The target is a DUF1905 domain-containing protein, or possibly one domain of it. Its site consists largely of loops, flanked by helix and strand, and presents several aromatic side chains alongside accessible backbone.

Target sequence: MEHIFTAKIERFEMQGGWHYVLVPIELSKPLEYLAINFGFIAVNAKIGSSSWETSLLPKGDGRHFIALPAKIRSKEKLSRGTEIEVSFETRTGKKK

The binder is an antibody Fv, starting from: VH: EVTLKESGPALVKPTQTLTLTCTFSGFSFNDRGARIGWIRQPPGKALEWLANIRAFDRKSYNPSLKNRLTISKDTSKNQVVLTMTNMDPVDTATYYCARGTALGIEVWGQGTMVTVSS VL: DIQMTQSPSSLSASVGDRVTITCLASEDIIFYLAWYQQKPGKAPKLLIYAADKLHSGVPSRFSGSGSGTDYTLTISSLQPEDFATYYCQQNFGKAATFGGGTKVEIK

Predicted starting complex, target first:
Amino acid sequence: MEHIFTAKIERFEMQGGWHYVLVPIELSKPLEYLAINFGFIAVNAKIGSSSWETSLLPKGDGRHFIALPAKIRSKEKLSRGTEIEVSFETRTGKKK
Amino acid sequence: EVTLKESGPALVKPTQTLTLTCTFSGFSFNDRGARIGWIRQPPGKALEWLANIRAFDRKSYNPSLKNRLTISKDTSKNQVVLTMTNMDPVDTATYYCARGTALGIEVWGQGTMVTVSS
Amino acid sequence: DIQMTQSPSSLSASVGDRVTITCLASEDIIFYLAWYQQKPGKAPKLLIYAADKLHSGVPSRFSGSGSGTDYTLTISSLQPEDFATYYCQQNFGKAATFGGGTKVEIK
């Protein structure tokens, strides 16, 4: 089942922090039963023409995020502050 | 306030199975991402993670010890149990029960020393 | 398995010194890295979680930094009570792994 949302690209404030998008709680909360290892939900993410294996990652406050690798950001011309449409599908029992 | 207390034998003979119990209070497995786990420390050596158990009976094991470890929980008794088979003198260590999330271990029990010796 | 290489294994420093301890992860762990302090005969205590967040009650002279594979614990002005062994731990992989520890001795 494909899940679609729009989110603003953010960056963690730590030195070298990742760019990410925050997943709406209404999308991630029902999927928590699929979490593996230390709370990761395996997904295939898609932005524009790019698709990659990753996880919904726990932020520590009950929310999850999708990390945006530099390769994807470069290909799709993504930067902090841009609003973008993100889609994902769960990958049963696997962690990236 | 979360509390954790380890209990089990202080002395185990080689080849025997070790069973350790962690009795907890002030904690619910309904809390998302929370887990109770086991870490050991041989005398004078580094910490080694053994296993975690979390909501939905999800379990994780140290891959190098996976064939020897079983973790379970009984929420009606507020207990988490670790079983480790085929004990050897190299398994002599302090065994800690611990509670945390993916971000870190916030609460540690006081630990229980287990000696494996003939 | 994600290996954590912690250095140095030990160091001696004077009260007031700036102390830096590093951990290198064998693969990108994003920020799923915690730091613990352990005094002899005691259980470890959490100092830093999520790479750079100070745990409640921990003095502000402790700080964490890093992301990806390289992580650092800094004690900005070493105090006598900071004499302890320090461990990093990753929680990203299938197994949680600890660094080998750093023993900090007051000179």

Binder residues are marked HC (heavy chain) or LC (light chain), and unmarked residues belong to the target. Numbering is sequential along each chain. All structures and binding effects are computed rather than measured, and may be mistaken.

## Design 1: HC R35K

HC R35, in CDR-H1, lies against F38 and hydrogen-bonds to its backbone. Lysine here is predicted to hurt binding severely, and no reliable bound arrangement emerges. Since the charge is conserved, the missing feature may be arginine's flat guanidinium group, a good partner for an aromatic ring. The starting design remains the reference, the best design so far and the basis for the next edit.

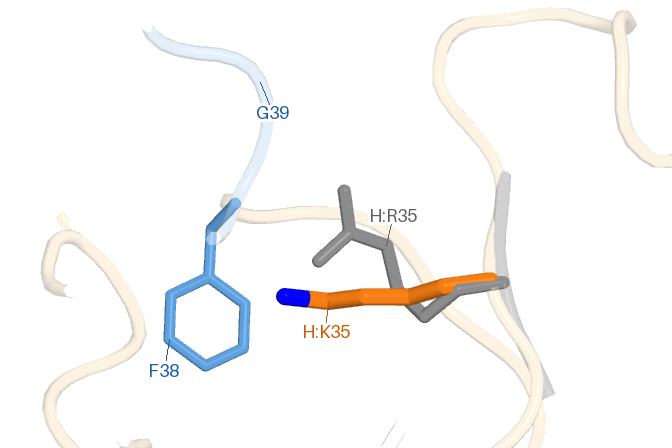
HC R35K laid onto the reference pose, with the old side chain gray, the new one orange, and target F38 and G39 blue. Here and below, any dashes link polar atoms that lie close in one sampled model; only those that persist from model to model count as bonds in the text.

## Design 2: HC A102G

Consider glycine in place of HC A102, which touches F38 and P58 from CDR-H3. Relative to the reference, predicted affinity falls steeply. The binder cannot be placed with confidence, perhaps because glycine both removes a packing methyl group and loosens the loop.

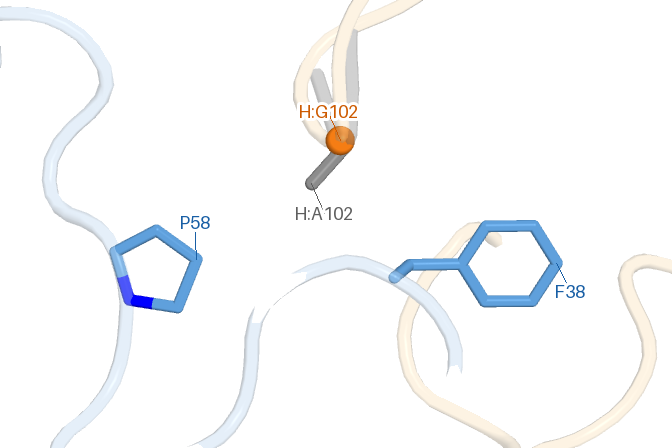
HC A102G laid onto the reference pose, with target F38 and P58.

## Design 3: HC G33R

HC G33, in CDR-H1, makes no consistent contact with the target. With arginine in place, the modelled binder plausibly binds better. The new side chain reaches G62, probably adding contact surface where glycine offers none. This design becomes the reference.

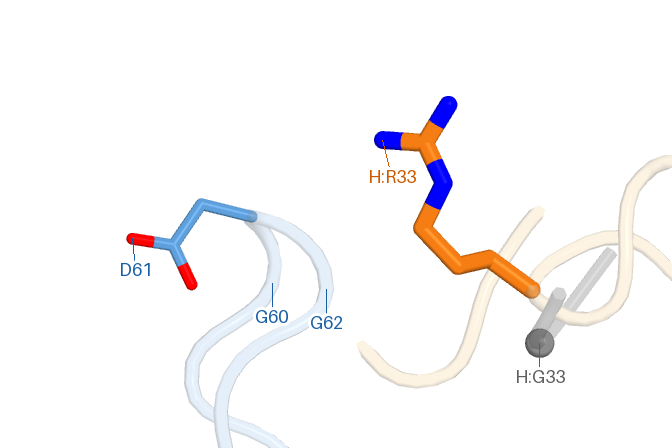
HC G33R with target G60, D61 and G62.

## Design 4: LC D52T

LC D52, in CDR-L2, only grazes M14. Threonine here tends to worsen predicted binding greatly, leaving no dependable model of the complex. So slight a contact does not explain so large a loss.

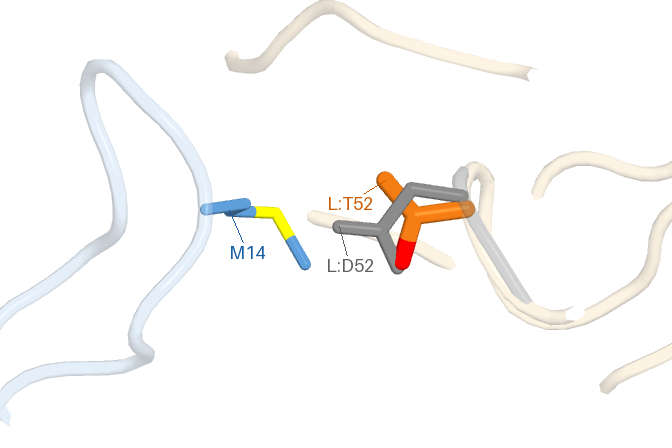
LC D52T laid onto the reference pose, with target M14.

## Design 5: LC Y32F

LC Y32, in CDR-L1, rests on F40 and P58 and hydrogen-bonds to the P58 backbone. Phenylalanine is computed to hurt binding badly, and the bound geometry becomes uncertain. Only the hydroxyl is removed, which suggests that its hydrogen bond anchors the ring in this hydrophobic patch.

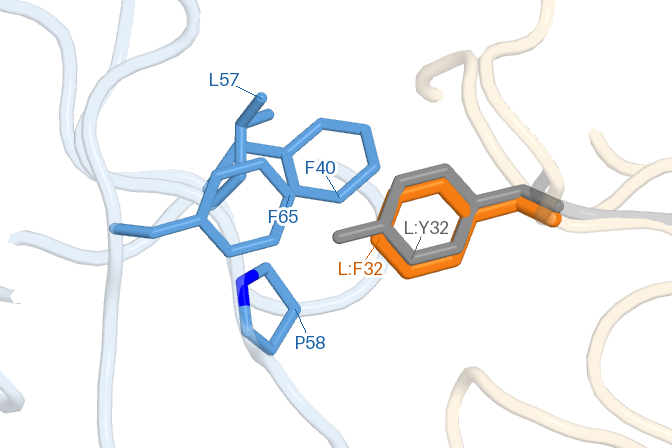
LC Y32F laid onto the reference pose, with target F40, L57, P58 and F65.

## Design 6: LC K94E

Consider reversing the charge of LC K94, a CDR-L3 residue that brushes N37 and F38. Predicted affinity is neither clearly raised nor lowered. Glutamate touches the same residues just as lightly, as befits a peripheral position, and the reference keeps lysine.

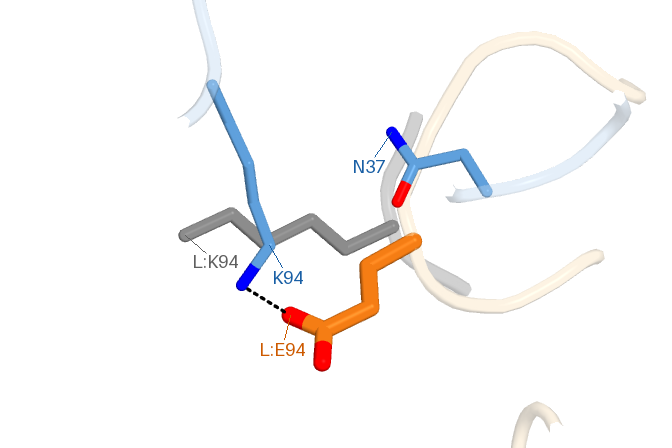
LC K94E with target N37 and target K94.

## Design 7: LC N91S

LC N91, also in CDR-L3, makes marginal contact with F38 and F40. With serine in place, the binder is expected to bind better. Serine sits against F38, so a smaller side chain may let that ring settle more closely. The edit joins HC G33R in the reference.

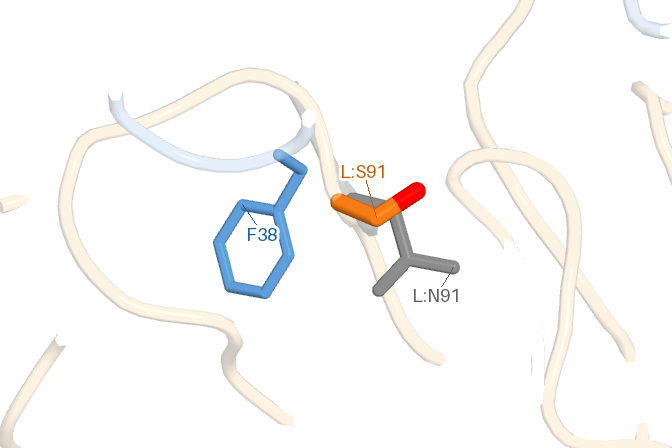
LC N91S with target F38.

## Design 8: LC I30W

Consider tryptophan at LC I30, the CDR-L1 residue that leans on W18. The edit tends to worsen modelled binding sharply. No convincing complex results, possibly because the indole is too bulky for the space beside W18.

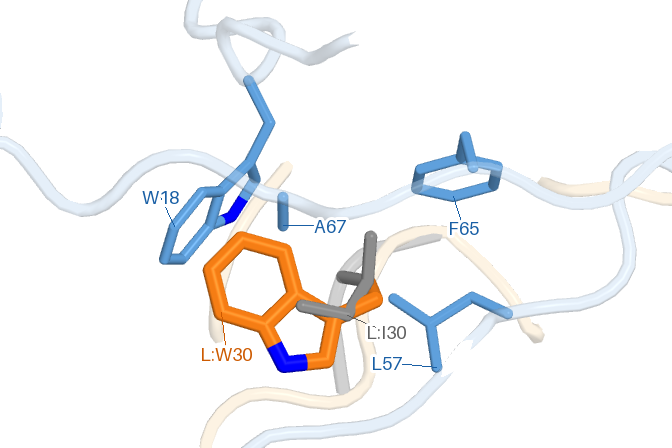
LC I30W laid onto the reference pose, with target W18, L57, F65 and A67.

## Design 9: HC A102G

Glycine again replaces HC A102, which still contacts F38 and P58, now in the HC G33R + LC N91S background. It is again predicted to hurt binding severely. The binder's placement is unresolved, so the two retained edits apparently cannot compensate for losing alanine.

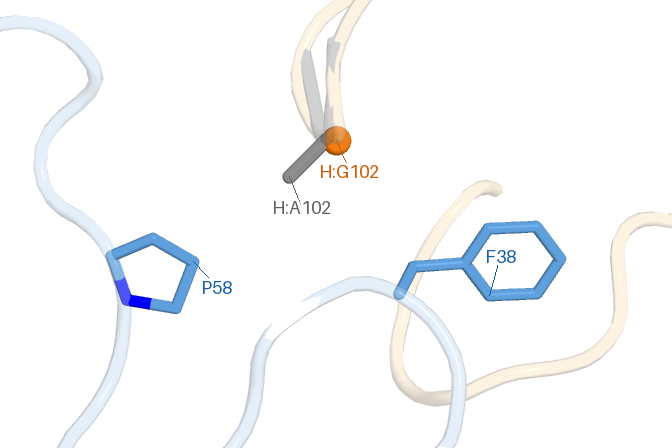
HC A102G laid onto the current reference pose, with target F38 and P58.

## Design 10: HC R54N

Consider asparagine at HC R54, which hydrogen-bonds from CDR-H2 to the backbone of A35 and N37. Relative to the reference, predicted affinity is raised.

Asparagine itself holds no steady contact, and HC A102 loses its contact with P58. However, HC R35 gains a hydrogen bond to the N37 backbone, and LC D28 gains one to W18. Removing the long arginine may let the interface reseat, so a residue can make hydrogen bonds without being the best occupant of its position. The edit is carried forward.

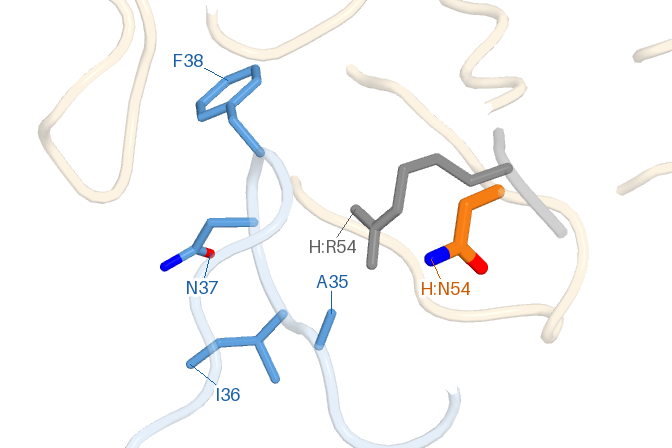
HC R54N with target A35, I36, N37 and F38.

## Design 11: LC Y32R

LC Y32 now lies against F40, L57 and P58, still bonded to the P58 backbone. With arginine in place, the modelled binder plausibly binds far worse and has no well-defined position on the target. Arginine can donate hydrogen bonds, but its charge probably suits this nonpolar patch poorly. Together with LC Y32F, this suggests that both ring and hydroxyl matter.

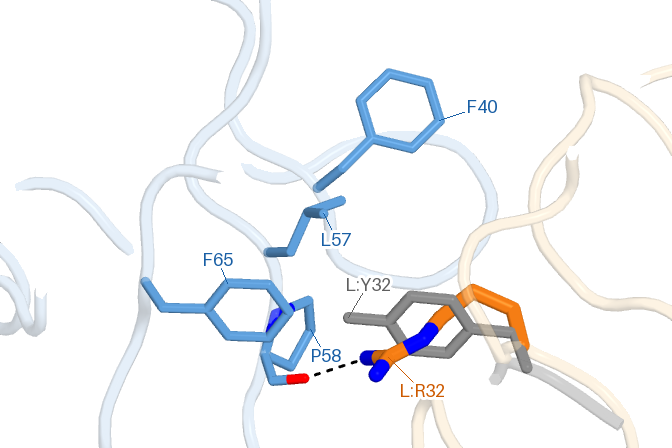
LC Y32R with target F40, L57, P58 and F65.

## Design 12: LC F31Y

LC F31, in CDR-L1, nestles among F12, M14 and F65. Adding a hydroxyl tends to worsen predicted binding. Tyrosine keeps the same partners, so the contacts alone give no explanation. One possibility is the cost of stripping water from a polar group in a hydrophobic setting.

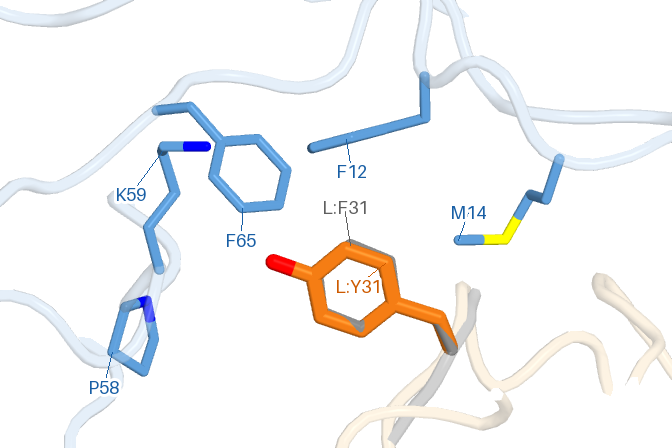
LC F31Y with target F12, M14, P58, K59 and F65.

## Design 13: HC R35F

In the current reference, HC R35 contacts F38 and hydrogen-bonds to the N37 backbone. Phenylalanine here is predicted to help binding. It gives up the hydrogen bond but stays against F38, while HC A102 regains P58.

Read beside HC R35K, though in a different background, this suggests that a flat face against F38 matters more than positive charge. This design becomes the reference.

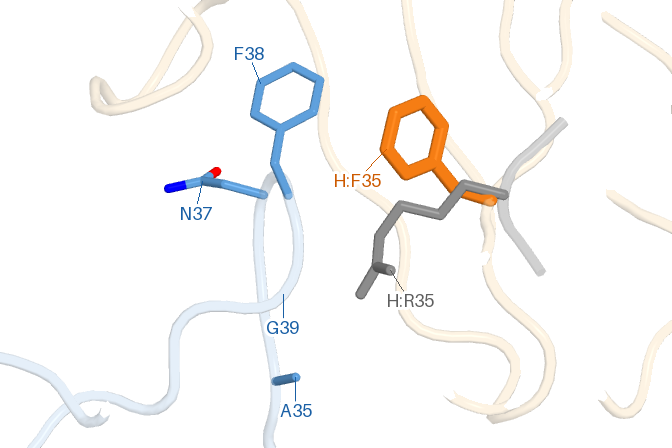
HC R35F with target A35, N37, F38 and G39.

## Design 14: HC A102F

Consider phenylalanine at HC A102, whose alanine meets F38 and P58. Relative to the reference, computed affinity is greatly lowered. The new residue touches P58 and G60 but not F38, while HC L103 loses G60 and HC F56 loses E32. The ring seems to pry its neighbors away. With glycine also disfavored, the space appears sized for a methyl group.

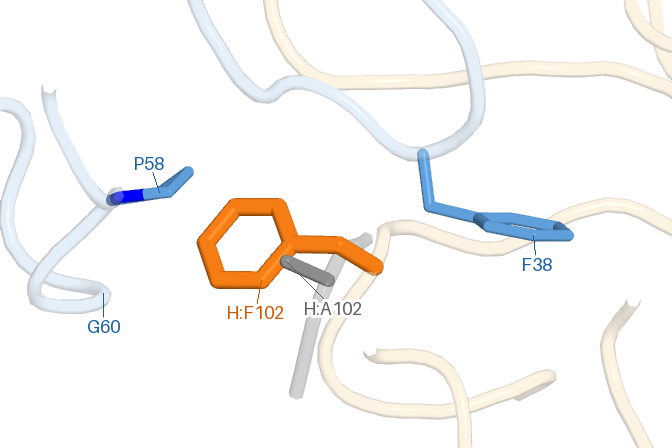
HC A102F with target F38, P58 and G60.

## Design 15: LC K94E

LC K94 now only skims N37. With glutamate in place, the modelled binder plausibly binds about the same. Glutamate lightly touches N37, F38 and the target's own K94, but the opposite charges bring no evident benefit, perhaps because water screens them. The edit is not retained.

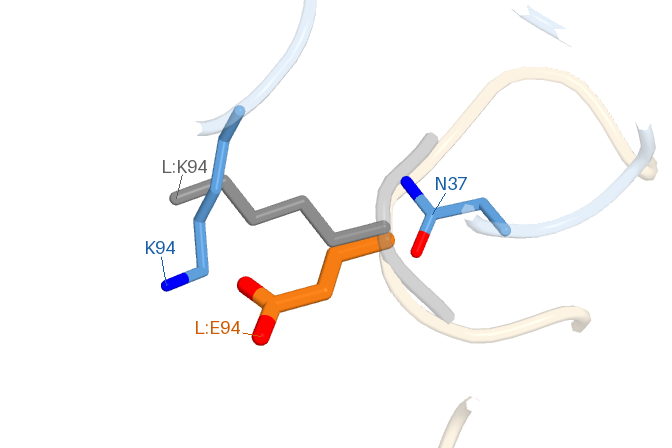
LC K94E beside N37 and K94 of the target.

## Design 16: LC F31V

Consider valine at LC F31, whose ring spans F12, M14 and F65. The edit tends to worsen predicted binding. Valine reaches only M14, so it is probably too short for this cluster despite being hydrophobic.

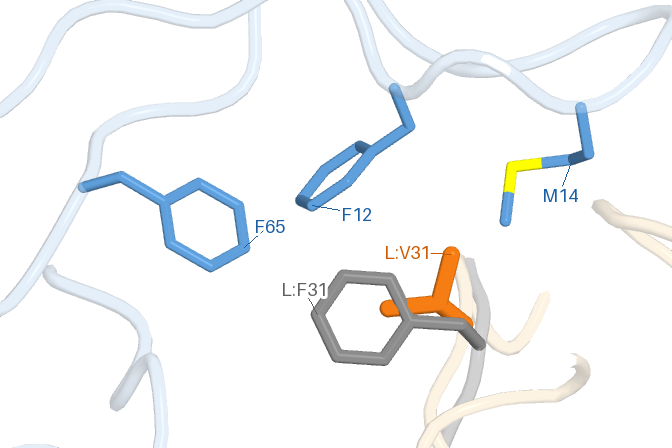
LC F31V with target F12, M14 and F65.

## What the predictions favor

The best design overall is Design 13, which carries HC G33R + HC R35F + HC R54N + LC N91S. It is predicted to bind far better than the starting design, and its interface is modelled with confidence.

Its sequence is: VH: EVTLKESGPALVKPTQTLTLTCTFSGFSFNDRRAFIGWIRQPPGKALEWLANINAFDRKSYNPSLKNRLTISKDTSKNQVVLTMTNMDPVDTATYYCARGTALGIEVWGQGTMVTVSS VL: DIQMTQSPSSLSASVGDRVTITCLASEDIIFYLAWYQQKPGKAPKLLIYAADKLHSGVPSRFSGSGSGTDYTLTISSLQPEDFATYYCQQSFGKAATFGGGTKVEIK

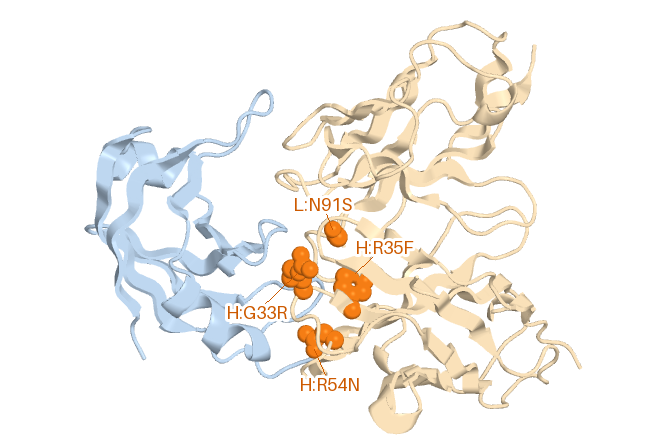
The whole final complex, with the target pale blue, the binder pale orange, and side chains that differ from the start as orange spheres.

The predictions favor a close fit around F38: a flat, preferably aromatic side chain at HC 35, alanine at HC 102 and a small serine at LC 91, with HC W49 and LC A96 also touching the ring. CDR-L1 carries the other main patch, with tyrosine at LC 32 to cover F40, L57 and P58 and bond to the backbone, phenylalanine at LC 31 for F12, M14 and F65, and isoleucine at LC 30 against W18. Elsewhere they prefer arginine at HC 33 to reach G62, asparagine over arginine at HC 54 and, for unclear reasons, aspartate over threonine at LC 52. LC 94 accepts either charge.

They disfavor large rings at HC 102 and LC 30, glycine at HC 102, lysine at HC 35, added polarity or shorter reach at LC 31, and loss of tyrosine's ring or hydroxyl at LC 32.